Engineer: The target is a bacterial NIPSNAP domain-containing protein: MLTERLTFRAKYGHGDELVALFKEMFASVAAQQGVVGARIYTDATGPMFSVINEMDFVDRAAYASAFSSENEMYAEPEFQAWFARMQAITESGERQLLNMEKLA

The starting design is a 94-residue minibinder: GDDGGDSSSSKARRALRFFIMMLDEFLYFLFQRKPRDEEELREIYNDLDDYYEFLEELKEESKDPELQKGLEKQMEKVERFMDEVAELYERARQ

The predicted pose of the binder on its target:
Amino acid sequence: MLTERLTFRAKYGHGDELVALFKEMFASVAAQQGVVGARIYTDATGPMFSVINEMDFVDRAAYASAFSSENEMYAEPEFQAWFARMQAITESGERQLLNMEKLA
Amino acid sequence: GDDGGDSSSSKARRALRFFIMMLDEFLYFLFQRKPRDEEELREIYNDLDDYYEFLEELKEESKDPELQKGLEKQMEKVERFMDEVAELYERARQ
């Protein structure tokens, strides 16, 4: 299993709004075949306005399927509007791709 | 290709594609808004290089030409980001 972890810092006071934006996106992607988990975290102890999200893919092929060129990317006004809202309230971000190791 | 079926499944696929594919453009946008020192630039470059190599592995693993094209396009976006980071790094050293 492959996990994409995104760690963002919202601009001062915008943590709840950034969480709401990711909840909107996750509602759209949670039904996607090959996605087997999704989670959003916020800081309990800091840094302030941290919004961390993780998306679990069943395998590398499921992750890779996002890059198909069959449809025009950025043609959807809804997604472009979402991106603009995210840009307006986010201070910084980083990405990790993680292999999930089984415990048993 | 996609020959129909559940429109909810099609919307979910497009949303996932948008989110994953636009992330590098978003990270580039955030990068431009903050001054960076030499050490940060090196770390950012190394992280992007690791991701570029990961995308290259995905492309080699794929047998789907449309997926390979999309991965190549994404690799080009990452490479342009890396080129700018490298340029800023060289200026910081002068």

How does it sit?

Analyst: All structures and binding outcomes here come from computed predictions, not measurements. The binder's first helix lays hydrophobic side chains between the target's helices and strands. Its second helix covers target Arg60 and Tyr63, and its third reaches target Phe67.

Engineer: The first trial makes Ala12Asn + Arg13Lys + Glu61Gln + Leu71Phe in the binder. Ala12 and Arg13 touch target Gln32, Glu61 pairs with target Arg60, and Leu71 meets target Phe67. What happens?

Analyst: It ranks far lower than the start, with no reliable pose. Removing a salt bridge and crowding small sites could both contribute.

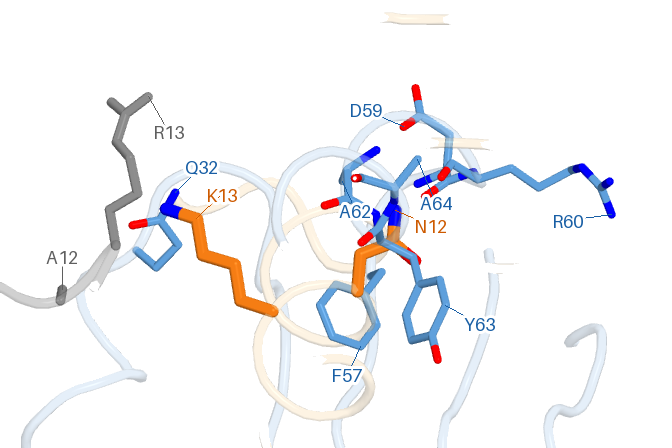
Ala12Asn + Arg13Lys overlaid on the earlier pose near target Gln32, with old side chains gray, new ones orange and target residues blue. Dashes in these pictures mark polar contacts in a single prediction; the description keeps to bonds found in a majority of the models.

Engineer: What about Glu25Gln + Glu57Leu? Glu25 hydrogen-bonds to target Tyr74, and Glu57 forms a salt bridge with target Arg60.

Analyst: That scores far below the start. Gln25 rests on target Phe83 instead, and Leu57 only grazes Arg60. Losing both polar interactions is the likely cost.

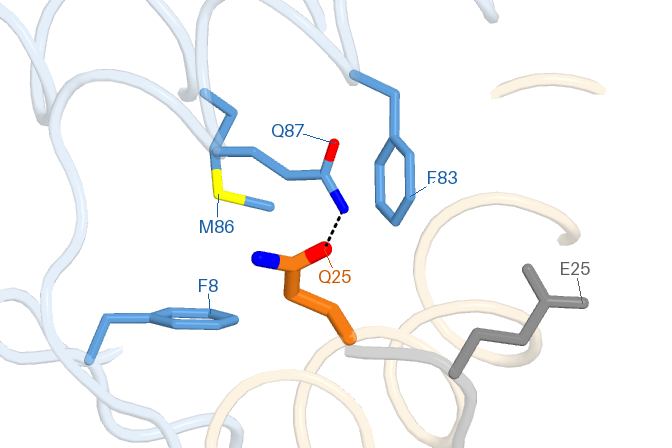
Glu25Gln near target Phe83 and Gln87, with the old binder overlaid on the new pose.

Engineer: Next is Leu16Tyr + Phe18Trp + Phe26Tyr + Leu58Met. The old residues contact target Met55, Phe83, Thr90 and Tyr63, respectively, among others.

Analyst: By the model, it is much less likely to bind. Met58 keeps its partners, but Tyr16 loses target Met55, Trp18 loses Phe83 and Tyr26 loses Thr90. The larger side chains may seat poorly.

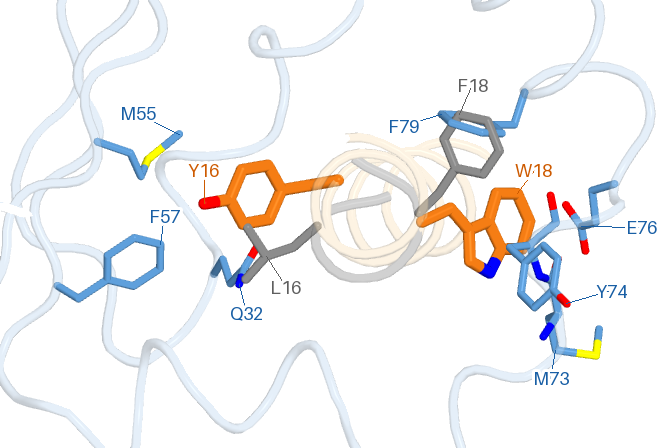
Leu16Tyr + Phe18Trp among target Met55, Phe57, Tyr74 and Phe79.

Engineer: And Arg13Gln + Leu16Glu + Leu58Arg + Glu66Asp? Arg13 touches target Gln32, the leucines cover target Phe57 and Tyr63, and Glu66 hydrogen-bonds to target Ser69.

Analyst: It is far inferior by the score, and its placement is uncertain. Glu16 would bury a charge among hydrophobic residues, and Arg58 would face the like charge of target Arg60.

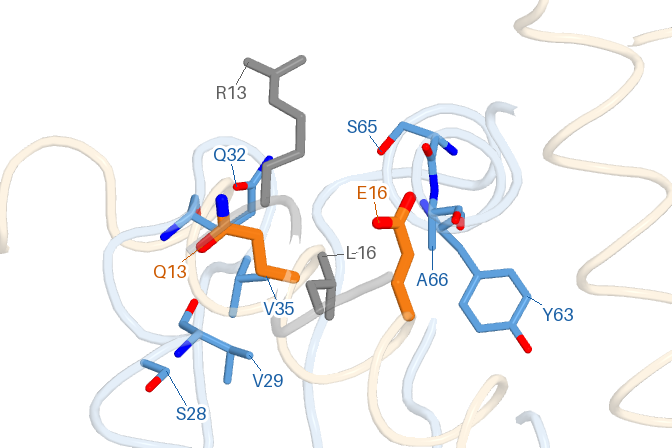
Leu16Glu + Arg13Gln overlaid on the earlier pose near target Val29 and Gln32.

Engineer: Take Arg13Gln + Met22Val + Glu57Tyr + Gly70Val. Arg13 and Glu57 meet target Gln32 and Arg60, Met22 lies against target Tyr74, Trp82 and Phe83, and Gly70 skims target Phe67.

Analyst: The variant ranks far lower, without a dependable pose. Valine is shorter than methionine and less suited to helices, and tyrosine cannot form the salt bridge; either might matter.

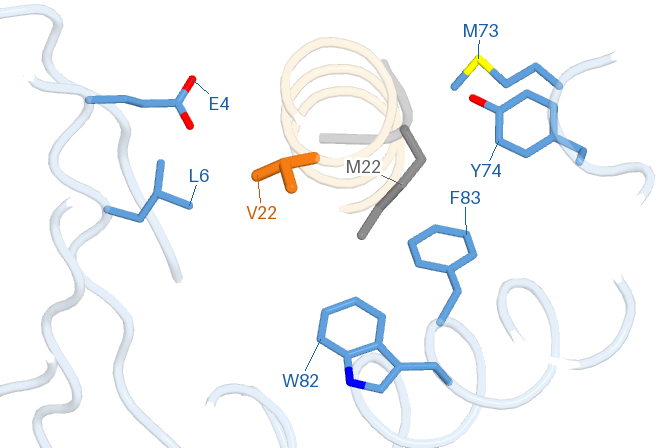
Met22Val overlaid on the earlier pose beside target Tyr74, Trp82 and Phe83.

Engineer: How does Leu23His + Leu55Asp fare? Leu23 contacts target Leu6 and Arg95, while Leu55 contacts target Phe67.

Analyst: It scores far below the start, and the model cannot place it confidently. Both substitutions put polar groups against hydrophobic surface, probably shedding water for little return.

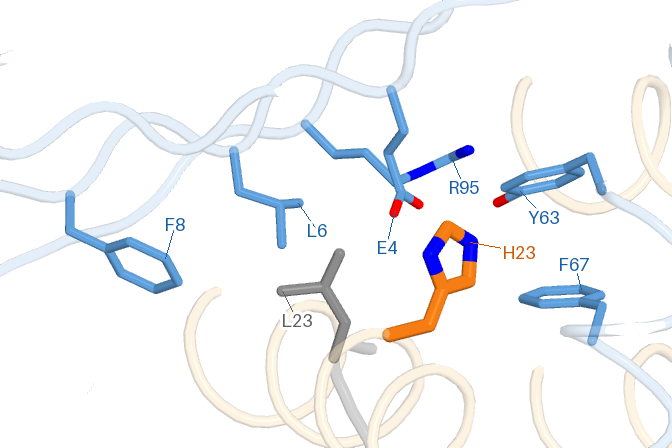
Leu23His near target Leu6, Phe8 and Arg95.

Engineer: Then Phe26Tyr + Leu67Arg? Binder Phe26 nestles among target Phe8, Phe83, Met86, Gln87 and Thr90; binder Leu67 touches target Ser65 and Phe67.

Analyst: Predicted binding is much less likely, with no trustworthy pose. The added hydroxyl may not suit that pocket, but Tyr26 has never appeared alone, and the new charge could be responsible.

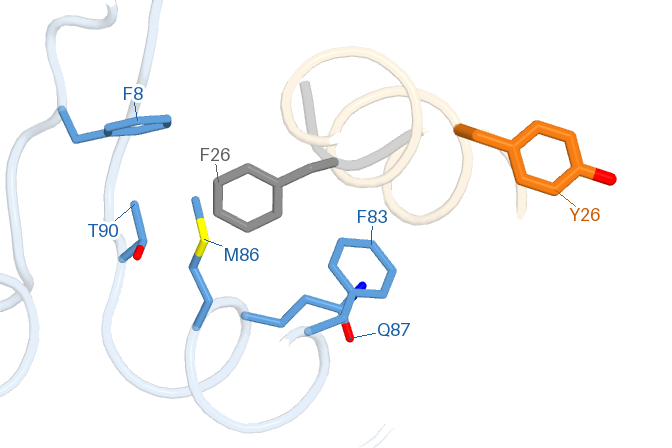
Phe26Tyr overlaid on the earlier pose among target Phe8, Met86 and Thr90.

Engineer: Consider Met22Phe + Phe54Ile + Leu58Ala + Gln74Asn. Met22 meets target Trp82, Phe54 and Leu58 cover target Arg60 and Tyr63, and Gln74 touches target Phe67.

Analyst: This ranks far lower, and no clear pose emerges. Shrinking both second-helix residues plausibly uncovers Tyr63, while a rigid ring at binder position 22 may fit badly.

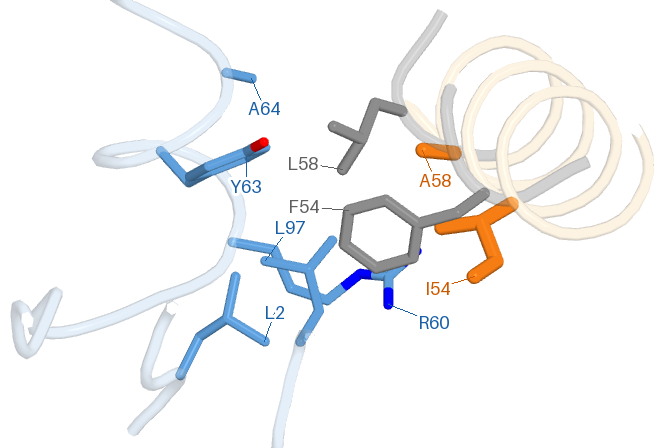
Phe54Ile + Leu58Ala overlaid on the earlier pose near target Arg60, Tyr63 and Leu97.

Engineer: What of Phe18Met + Phe26Ser? Phe18 lies against target Tyr74, Phe79 and Phe83, and Phe26 fills the pocket by target Phe8.

Analyst: By the score, it is inferior to the start. Met18 shifts to target Ala66. Ser26 still touches target Phe83 and hydrogen-bonds to Gln87, which apparently cannot make up for the lost aromatic packing.

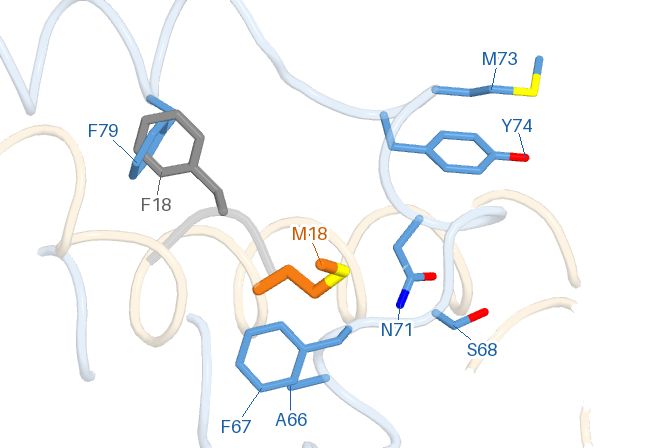
Phe18Met near target Ala66, Tyr74 and Phe79.

Engineer: Now Phe18Thr + Leu30Asp + Leu71Glu + Gln74Asn. Phe18 sits in that aromatic cluster, Leu30 touches target Thr90 and Ser92, and the other two touch target Phe67.

Analyst: It scores far below the start. Thr18 reaches only target Met25 and Phe79, Asp30 makes scant contact, and Glu71 moves to target Ala64; Asn74 stays on Phe67. Reduced hydrophobic coverage is a plausible cause.

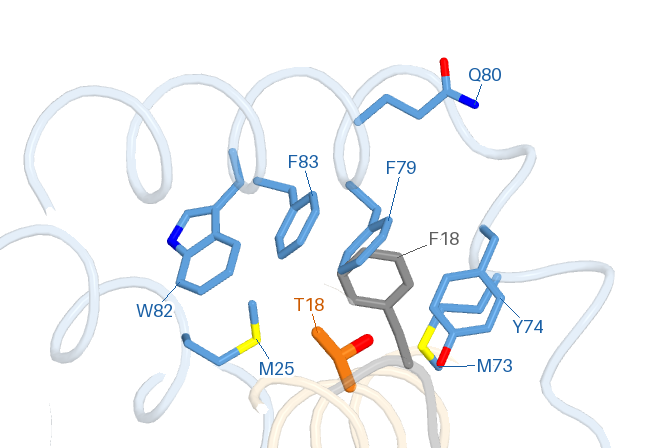
Phe18Thr among target Met25, Phe79 and Phe83.

Engineer: And Phe19Leu + Phe29Pro + Glu66Leu + Lys77Arg? Phe19 contacts target Leu6, Phe22, Met25 and Trp82. Phe29 touches target Gln87, while Glu66 and Lys77 hydrogen-bond to target Ser69 and Tyr74.

Analyst: It ranks lower, so the start remains the best design so far. Leu19 contacts only target Met25 and Phe26, and the other three largely disengage. Proline may also distort the first helix.

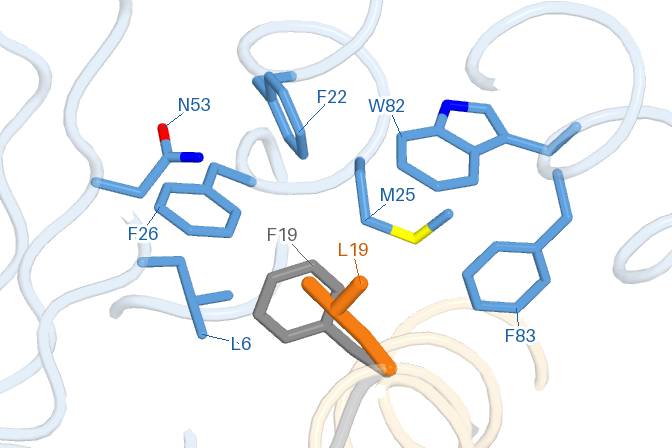
Phe19Leu near target Phe22, Met25 and Phe26.

Engineer: What about Arg17Gln + Ile20Leu? Arg17 rests on target Ala66 and Asn71, and Ile20 on target Phe57, Tyr63, Ala66 and Phe67.

Analyst: This scores above the start, and both substitutions carry forward. Gln17 hydrogen-bonds to the backbone of target Ala66, Ser68 and Asn71, while Leu20 keeps the same partners. An amide, able to donate and accept hydrogen bonds, probably suits that exposed backbone, though its effect is not isolated.

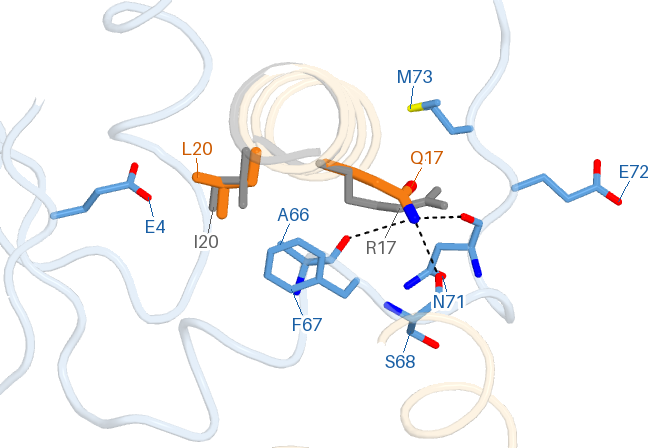
Arg17Gln + Ile20Leu beside target Ala66, Phe67, Ser68 and Asn71.

Engineer: On that design comes Ser8Leu + Lys11Pro. Ser8 has no stable target contact, and Lys11 brushes target Ser28 and Glu78.

Analyst: It ranks far lower than the best design so far, with no convincing pose. So little contact hardly explains that; proline may disrupt the first helix.

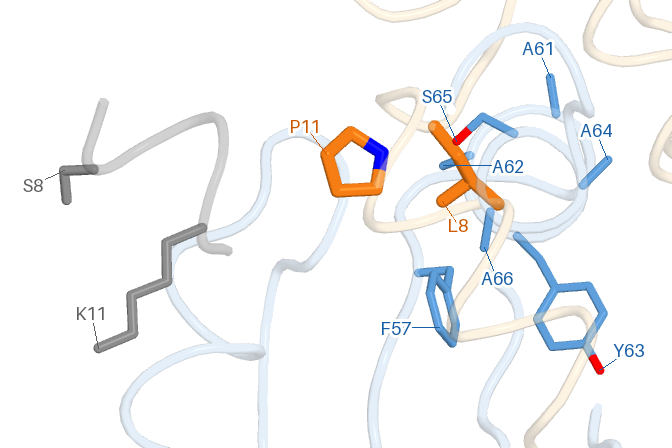
Lys11Pro + Ser8Leu overlaid on the earlier pose, with target Phe57, Tyr63 and Ala66 drawn.

Engineer: Next is Arg13His + Leu20Ile + Leu23Phe + Asp47Asn. Arg13 makes a backbone hydrogen bond to target Gln32, Leu20 occupies the site by target Phe57, Leu23 now touches only target Leu6, and Asp47 has no steady partner.

Analyst: By the score it is superior, and it becomes the best design so far. Phe23 spreads across target Leu6, Phe8, Gly93, Glu94 and Arg95. His13 keeps the backbone bond and adds hydrogen bonds to target Gln32 and Ser68. Restored Ile20 has the same partners, and Asn47 stays clear. A flat ring on the strands and the added bonds are likely contributors, but cannot be separated.

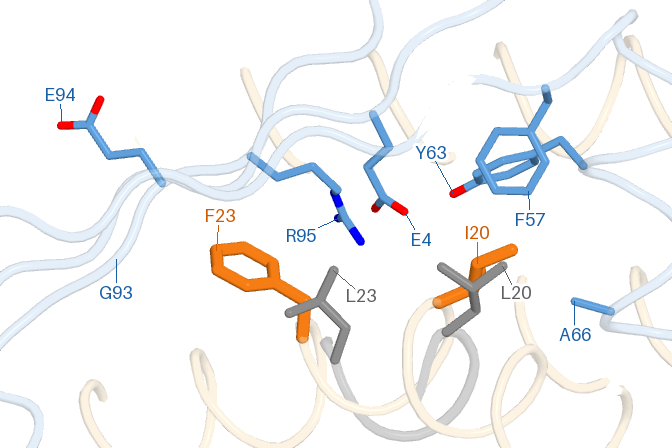
Leu20Ile + Leu23Phe near target Phe57, Tyr63, Gly93 and Arg95.

Engineer: From there, Ser8Leu + Phe29Tyr? Ser8 remains off the interface, and Phe29 leans on target Gln87.

Analyst: It ranks about level and is not kept. Tyr29 holds the same contact, and Leu8 finds no partner. Since Leu8 is tolerated here, Pro11 looks the likelier cause of the earlier drop.

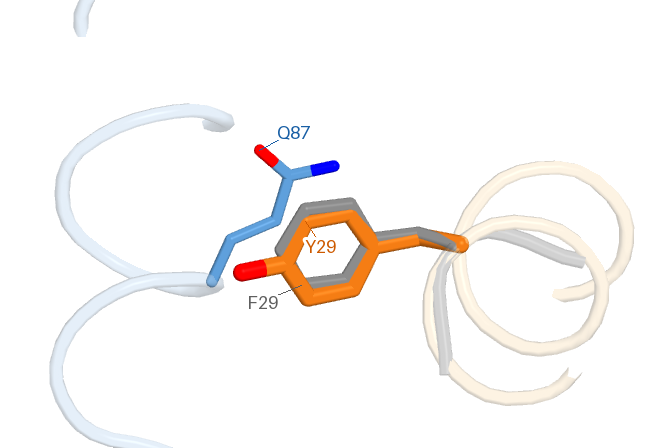
Phe29Tyr beside target Gln87.

Engineer: How about Leu30Glu + Glu43Arg? Leu30 touches target Ser92, and Glu43 has no lasting target contact.

Analyst: The score is essentially unchanged, so neither carries forward. Glu30 still meets Ser92, and Arg43 stays away. This edge seems to accept a charge, so charge alone at position 30 may not explain the Asp30 variant.

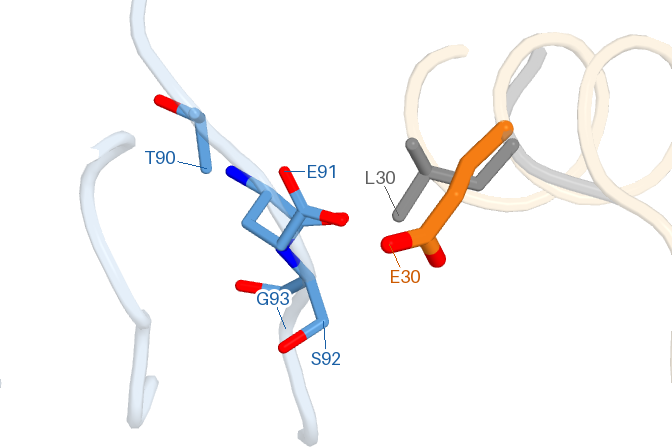
Leu30Glu near target Thr90 and Ser92.

Engineer: And Gly4Thr + Ala12Gly? Gly4 lies in a loop clear of the target, and Ala12 touches target Ala31 and Gln32.

Analyst: By the model, it is about as likely to bind, and is not adopted. Thr4 stays clear and Gly12 only skims target Ser28 and Gln32, while binder Lys11 gains a salt bridge with target Glu78. The methyl group seems dispensable, or its loss is offset.

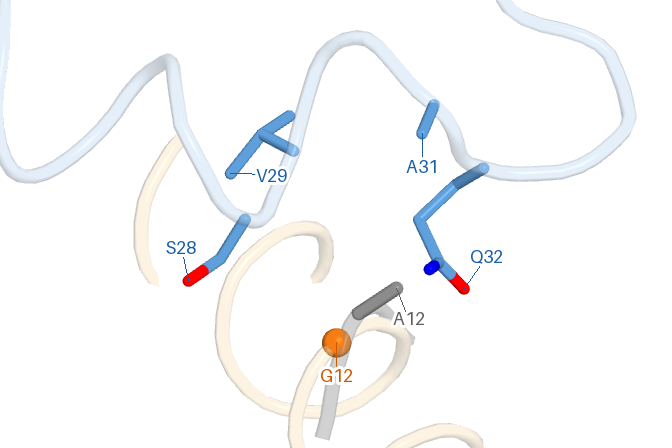
Ala12Gly near target Ser28, Ala31 and Gln32.

Engineer: Which design is best overall?

Analyst: The one carrying Arg13His + Arg17Gln + Leu23Phe + Asp47Asn, which ranks higher than the start and has a confidently predicted interface: GDDGGDSSSSKAHRALQFFIMMFDEFLYFLFQRKPRDEEELREIYNNLDDYYEFLEELKEESKDPELQKGLEKQMEKVERFMDEVAELYERARQ

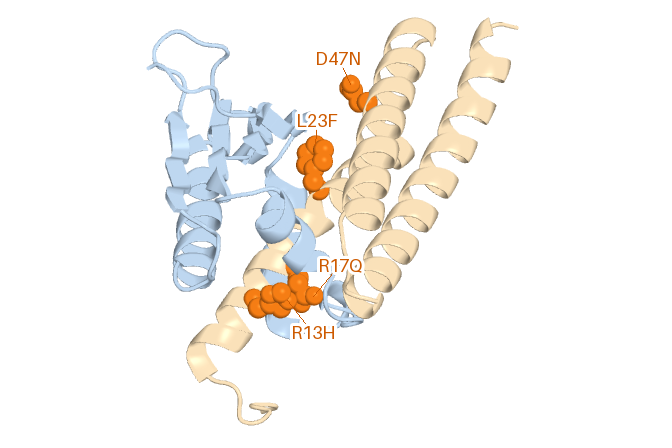
The final complex, with the target pale blue, the binder pale orange and side chains differing from the start as orange spheres.

Engineer: What does this target want from a binder?

Analyst: The predictions favor an unbroken first helix with phenylalanines at binder positions 18, 19 and 26 against the target's aromatic residues, and another at 23 across its strands. Leu16, Met22 and isoleucine or leucine at 20 complete that face. Beside it, they favor hydrogen-bonding residues: His13 toward target Gln32, and Gln17 toward the backbone at target Ala66. Binder Phe54 and Leu58 cover target Tyr63, binder Leu55 and Leu71 cover target Phe67, and binder Asp24, Glu57 and Glu61 pair with target Arg95 and Arg60.

They disfavor proline in the first helix, charges on the hydrophobic face, shrinking or enlarging the main phenylalanines, and removing the acids beside target Arg60. Binder positions 29 and 30 look more forgiving. Because substitutions always came in groups, each single-position preference remains an inference.